# A nanobody against a bacterial AdoMet activation domain

The target, a bacterial AdoMet activation domain-containing protein: MPAFFHHILDDFLTPAFLEEVRSKFHFSETHRMELRTVAKRMLPLMRKEAFWERKKYRMSGQCPAAESDCVSEIVVMSLGRGIDCLQETYEKRELLLSSYMVETLAGEILMRGYEAYRQYIENETGLYVAGYHFPGGEENFPLSMLPDLLKECSLQITCNDAFCMIPNKSVAFIAELTYHENVHCKSICFGCNNKDCPNRMRDENRQ

The starting nanobody: EVQLVESGGGLVQAGGSLRLSCVASGISFDLYVMAWYRQPPGNERDWVATILGEGTRYADSVKGRFTVSRDNAKNTLYLQMNSLEPEDTATYYCWDYFTDIWGQGTLVTVSS

The two are predicted to dock like this:
Amino acid sequence: MPAFFHHILDDFLTPAFLEEVRSKFHFSETHRMELRTVAKRMLPLMRKEAFWERKKYRMSGQCPAAESDCVSEIVVMSLGRGIDCLQETYEKRELLLSSYMVETLAGEILMRGYEAYRQYIENETGLYVAGYHFPGGEENFPLSMLPDLLKECSLQITCNDAFCMIPNKSVAFIAELTYHENVHCKSICFGCNNKDCPNRMRDENRQ
Amino acid sequence: EVQLVESGGGLVQAGGSLRLSCVASGISFDLYVMAWYRQPPGNERDWVATILGEGTRYADSVKGRFTVSRDNAKNTLYLQMNSLEPEDTATYYCWDYFTDIWGQGTLVTVSS
């Protein structure tokens, strides 16, 4: 199993990472200690339980984003069940700020997971990631396909009838791999219909 | 059983050329995504070139000098190496993306 989650977690408790989360999600200066405390409780759970899985596919014909020969992978990344339980504990105790801190810290690590995946693929295959395709993020890829996508790639992740993944701090997508060095790598937000997403501006190739 | 067997390595003078072959054998082998890697003596394995369908990519250090190609009728991947330099000295391996299988390697030595 590639160890890229271990690498993205190396900075999880650093002041630089925690200040980035504090600023991005508008926690006050007085919340710095609590943010660090929440992160300290999350880290060992994620180090024990975080995982990812890939399933390689040969495409017949032309890939949508690359418009050329390509291959695709179904990719699943998860931070595990333990931080879901931690968040539930905060909610039962009516510690809603701490519960939200779990959400934002987890979301930020998953966002870093996409870049780590992209770098891993380029190093291991000599191919570029041309695009990411999420269930429910495109008209031709409805959210109702999520259960089948999960069954193809992982026995460890399921979803409920509302298509919420279990473990909850998980993502599933199709990555398009290509040989074109001039293909602009489309961000995880490219083609997404959620214009109000707080993570919208995570595109690496800012103009 | 699927196997990849490289051949065509040897001793060559700088500026010379060699053509490496990687023959795939076994049941239902798919050559759609294949790559060449090399391991210089005492160093880690480096990516050289990848072929995906009709497309190719090359490491900057070999671009313009090396050409990867495939002959599906013969289940063979080729690496044509021109304008060889002493820094190209390495054991060359082919690799199949879908099976994750490596060949045994073929040694290329470029003398000055």

The site spans helical residues such as I121, E124 and T125, strand residues including R54, K56, V71, E73 and L177, and loops bearing R58, D69, L127 and Y179. Numbering is sequential along each chain and follows no antibody scheme.

All structures and binding effects here are inferred by computation, not observed. Mutations are always in the binder, and each variant is compared with the baseline, the best design so far.

## The helix contact and the binding loops

What does W95E do, given that this CDR3 tryptophan rests on the target's T125? The variant is predicted to bind much more weakly, and no reliable pose emerges. Glutamate probably cannot replace the ring's broad surface, and it brings negative charge near the target's E124.

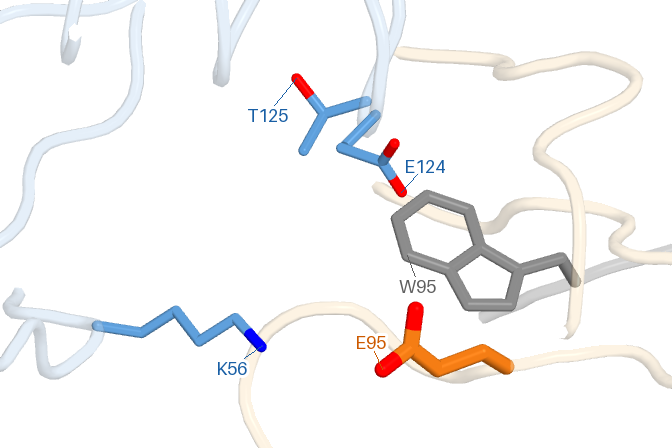
W95E beside target K56, E124 and T125, with the old side chain gray, the new one orange and target residues blue, as in all close-ups. Here and below, any dashes link polar atoms that lie close in one sampled model; the text follows the consensus of the predictions, so the two can differ.

How do Y32W, G53T and R57I fare together? In CDR1, Y32 lies against target R58, D69 and V71. In CDR2, G53 grazes D69, while R57 lies along G126, Y128 and Y179, hydrogen-bonding to Y128 and the G126 backbone. Predicted affinity is far lower, with no dependable pose. Isoleucine cannot make arginine's side-chain hydrogen bonds, though either enlarged residue could also be responsible.

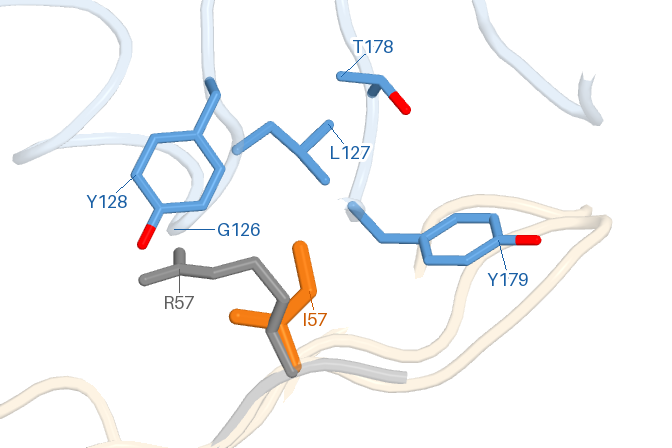
R57I, laid onto the earlier pose, near target G126, Y128 and Y179.

What about L52S, G55I and D100N? CDR2's L52 nestles among target D69, C70, L127, T178 and Y179; G55 brushes Y179, and CDR3's D100 brushes K56. The combination is expected to reduce affinity sharply, and its placement is uncertain. Serine would leave the leucine's partly hydrophobic niche underfilled, which is one plausible cause.

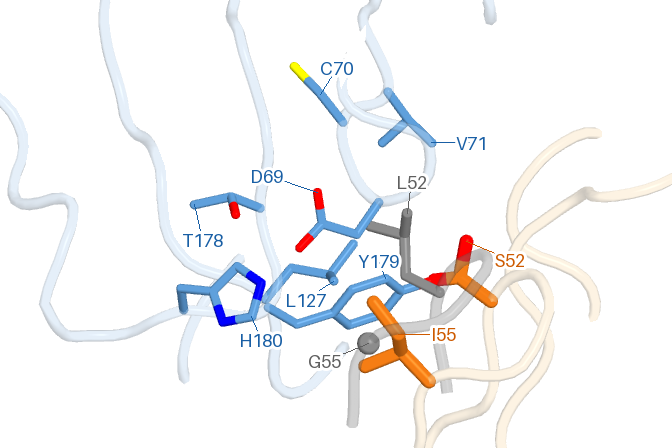
L52S and G55I near target D69, C70, L127 and Y179.

What follows from Y32R, R57P and Y97Q? Besides the Y32 and R57 contacts above, this involves CDR3's Y97, which lies against target K56, V71, T125 and L177 and hydrogen-bonds to E73 and, through its backbone, K56. The set is predicted to be very harmful, and the model settles on no pose. Arginine at 32 may be repelled by target K56 and R58, while proline and glutamine give up extensive contacts.

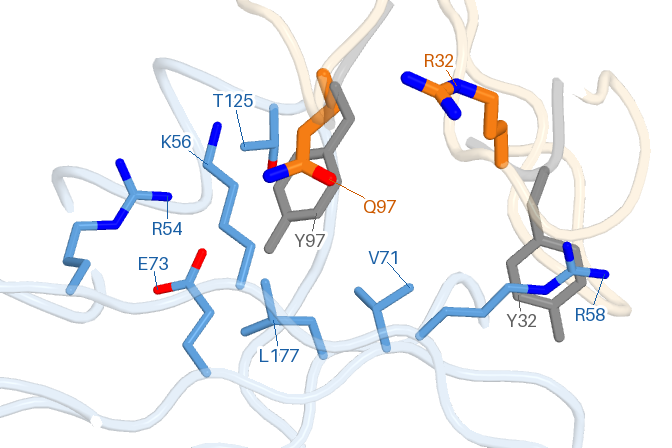
Y97Q and Y32R, laid onto the earlier pose, near target K56, R58, E73 and L177.

How does the binder respond to V33Y, Y97K and F98Y? CDR1's V33 lightly touches target V71 and L127, Y97 reaches E73, and F98 leans on K56, Y57, R58 and V71. The variant is far inferior by the score and has no trustworthy pose. Lysine might pair with E73, but it lacks a ring and would sit near the target's R54 and K56. The new tyrosines may also crowd the interface.

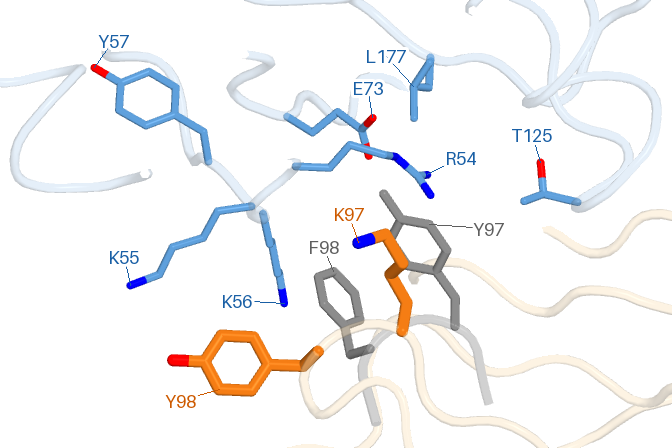
Y97K and F98Y near target R54, K56, Y57 and E73.

## CDR1 and the neighbouring loops

What is the effect of F29D, at a CDR1 phenylalanine with no lasting target contact? The variant is predicted to bind more tightly and becomes the baseline. D29 only grazes target R58, so contacts explain little. General attraction to the positive K56 and R58 patch is a reasonable inference.

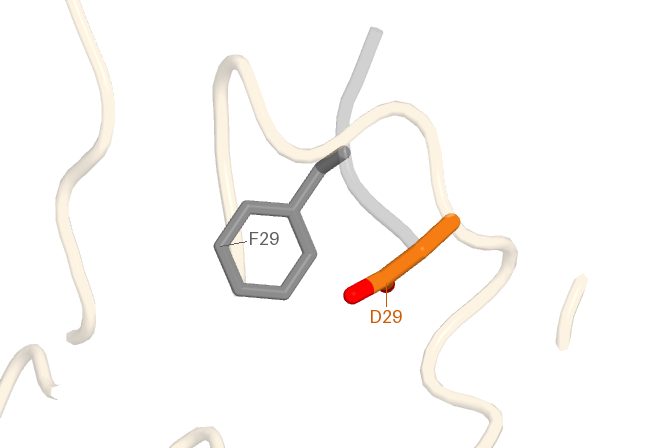
F29D, with the old binder laid onto the new pose and no target residue close enough to draw.

With D29 in place, how do Y32F, G55Y and D100E perform? Y32 now rests on target R58 and D69 and hydrogen-bonds to D69. G55 skims D69 and Y179, and D100 skims K56. Predicted affinity is much lower, and no convincing pose remains. Phenylalanine lacks tyrosine's hydrogen-bonding hydroxyl, but the bulk added at 55 is at least as plausible a cause.

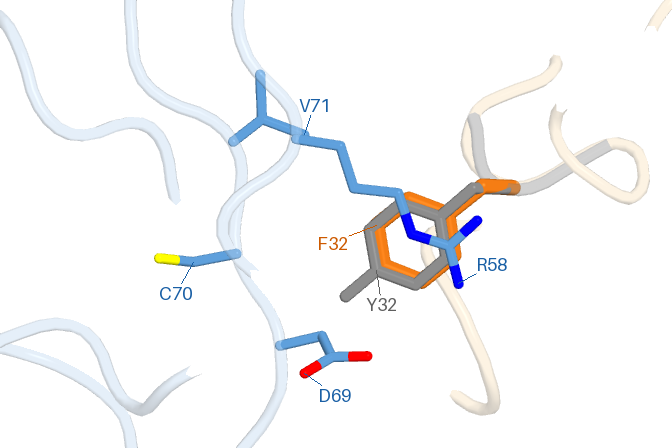
Y32F near target R58, D69, C70 and V71.

What happens with S28T, L52F and T99S? Neither S28 in CDR1 nor T99 in CDR3 holds a steady contact, whereas L52 still occupies its niche by target L127, T178 and Y179. The variant is predicted to bind far more weakly, without a credible pose. L52F is the likeliest cause: serine and phenylalanine both appear here in much weaker predictions, suggesting a need for leucine's size and shape, though neither is tested alone.

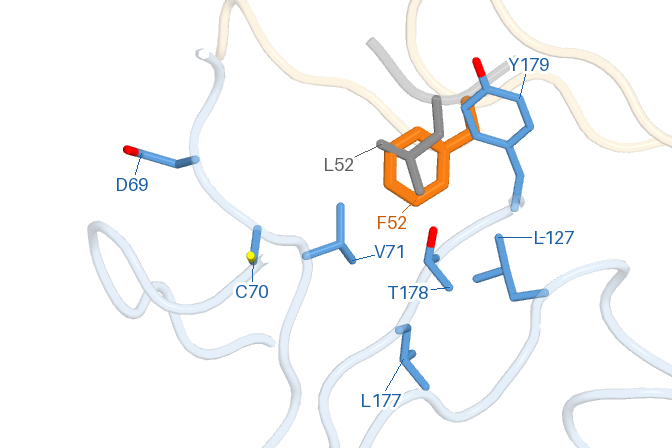
L52F among target C70, V71, L127, T178 and Y179.

Where do R57P, Y97S and F98S lead? R57 bonds to target G126 and Y128, Y97 bonds to K56 and E73, and F98 covers K56 through R58 and V71. Together the mutations are expected to reduce affinity greatly, and the binder cannot be placed reliably. Removing these large side chains probably strips away too much interface, although their individual shares are unknown.

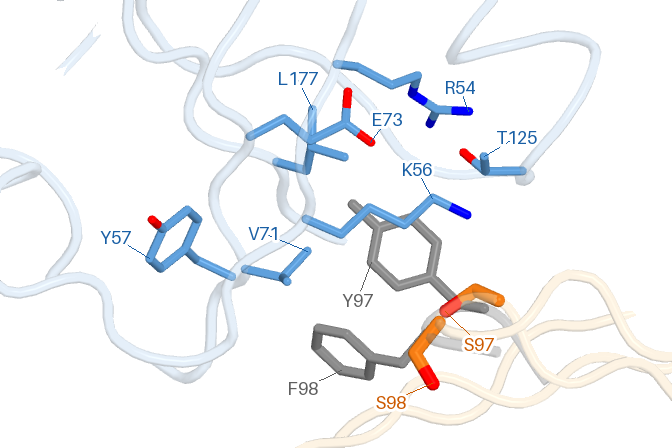
Y97S and F98S, laid onto the earlier pose, near target K56, V71, E73 and L177.

## The CDR2 glycines

What does G53L do alone, where glycine just reaches target D69? It is predicted to be strongly harmful, leaving the pose unresolved. In this baseline's arrangement, there may be too little room for leucine against the target's loop.

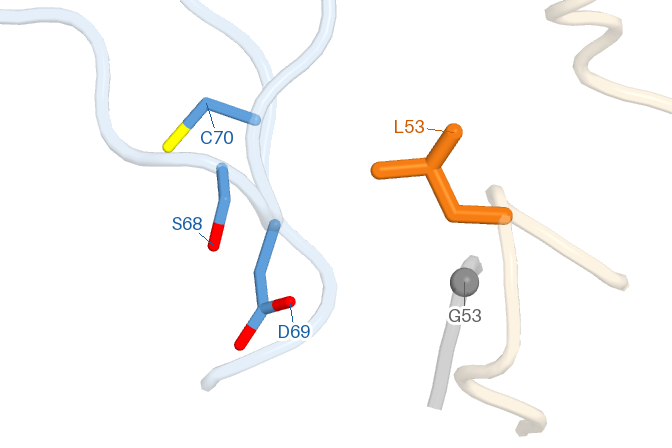
G53L beside target S68, D69 and C70.

And G55W, at the glycine that skims target D69 and Y179? This variant is predicted to bind much more weakly and also lacks a reliable pose. Isoleucine, tyrosine and tryptophan here all accompany large predicted losses, so the loop may need glycine's small size or backbone flexibility.

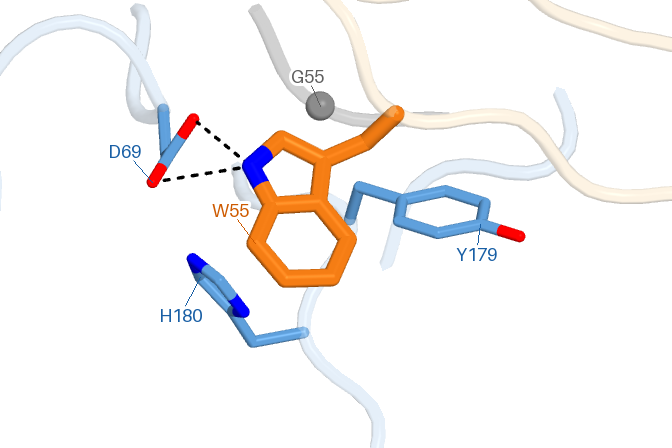
G55W beside target D69, Y179 and H180.

## Around the target's K56 and D69

What comes of Y32D, E54R and D100N? Y32 contacts target R58 and D69, the backbone of CDR2's E54 hydrogen-bonds to D69, and D100 grazes K56. Predicted affinity is higher, and all three mutations join the baseline.

The pose shifts. Binder D32 forms a salt bridge with target K56 and touches A65. The binder's new R54 merely brushes A66, and N100 brushes the target's M1, P2 and R54. Binder Y97 moves its backbone hydrogen bond from target K56 to R54, and now lies against that arginine and I121. Salt bridges from binder D30 to target R58 and binder K63 to target E181 disappear. An acid facing K56 is an appealing explanation, but no mutation is isolated.

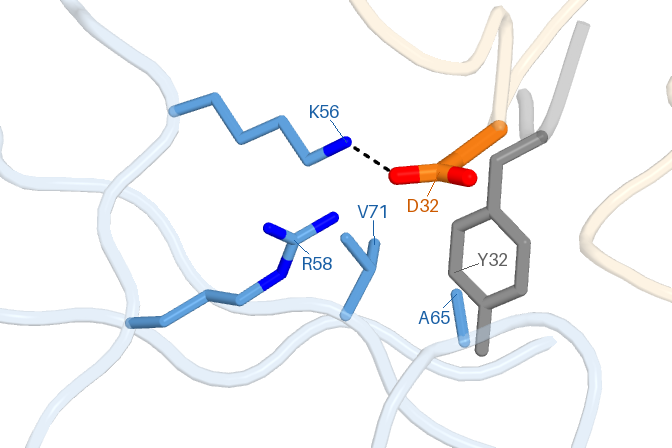
Y32D, with the old binder laid onto the new pose, near target K56, R58, A65 and V71.

What does F98L do now that F98 sits on target K56 and V71? It is expected to reduce affinity severely, and no firm pose is found. Leucine is also hydrophobic, so the flat ring probably matters, perhaps as a surface for the lysine to lie against.

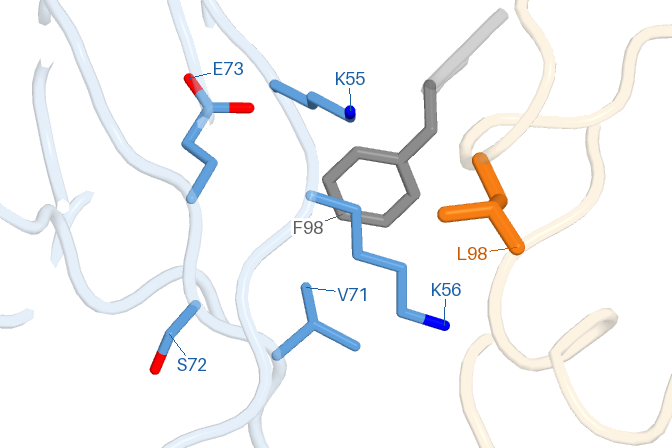
F98L near target K56, V71 and E73.

How does G53L behave on this baseline, where G53 lightly touches target A65 and A66? It is predicted to be harmless, scoring about the same, and is not adopted. L53 settles against D69 and V71, and binder D29 gains a salt bridge with K56, without a clear net benefit. The shifted pose seems to offer room that the earlier one lacked.

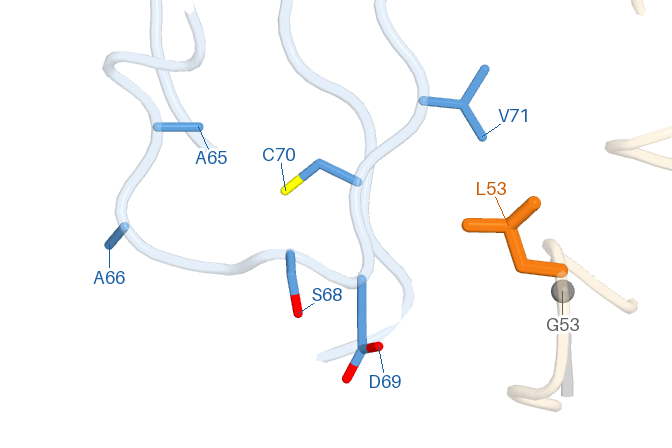
G53L near target A65, A66, D69 and V71.

What if G53L comes with L31D and T99E? G53 again brushes target A65 and A66, while L31 in CDR1 and T99 have no stable contacts. The variant is predicted to bind more tightly, and all three mutations are kept.

D31 forms salt bridges with target K56 and R58, L53 lies against D69, C70 and V71, and E99 still has no steady partner. Binder V33 gains contact with target L127, and framework Y37 adds packing and a hydrogen bond to E124. Since G53L alone changes little, D31 is the most plausible contributor, although E99 or the combination could matter.

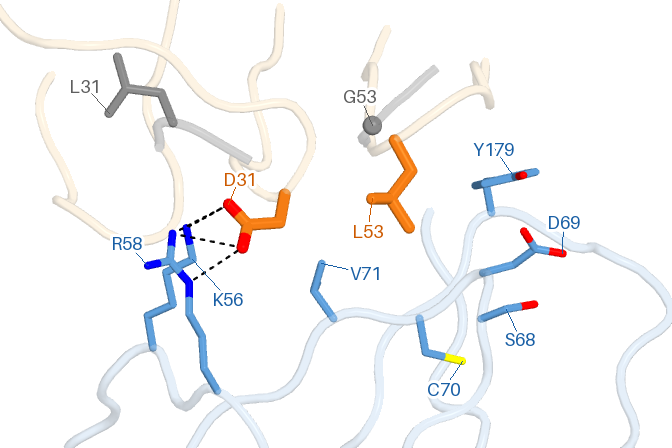
G53L and L31D near target K56, R58, D69, C70 and V71.

## The complete interface

That last variant is the best overall, far superior to the start by the score and with a confidently modelled interface. It carries F29D, L31D, Y32D, G53L, E54R, T99E and D100N.

Its sequence: EVQLVESGGGLVQAGGSLRLSCVASGISDDDDVMAWYRQPPGNERDWVATILLRGTRYADSVKGRFTVSRDNAKNTLYLQMNSLEPEDTATYYCWDYFENIWGQGTLVTVSS

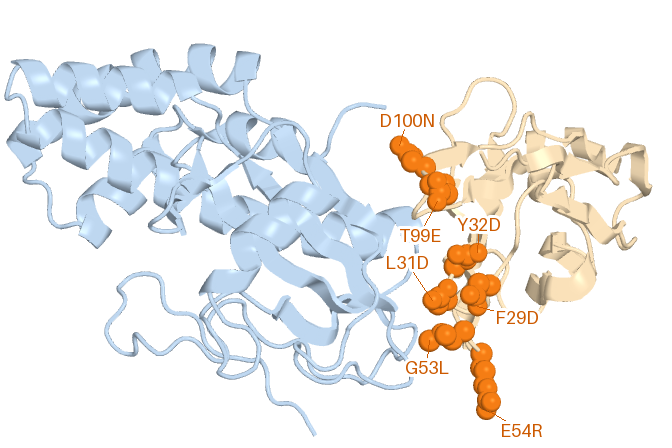
The final complex, with the target pale blue, the binder pale orange and the side chains that differ from the start as orange spheres.

The predictions favor an acidic CDR1, with aspartates at binder positions 29, 31 and 32 facing the target's K56 and R58. They also favor keeping aromatic side chains in CDR3: W95 on target E124 and T125, F98 on K56 and V71, and Y97 reaching E73, I121 and L177. Single mutations support W95 and F98, while the evidence for Y97 comes from combinations.

In CDR2, the modelled interface relies on leucine at 52 against target L127 and Y179, and arginine at 57 bonding to G126, Y128 and E181. Framework Y37 and W47, along with T50, hold the E124 to L127 stretch, though none is varied.

The predictions argue against replacing the CDR3 rings with non-aromatic side chains, resizing L52, removing R57 or putting bulk at 55. Leucine at 53 appears to fit only once the pose has shifted, so a mutation has to be judged on the design that receives it.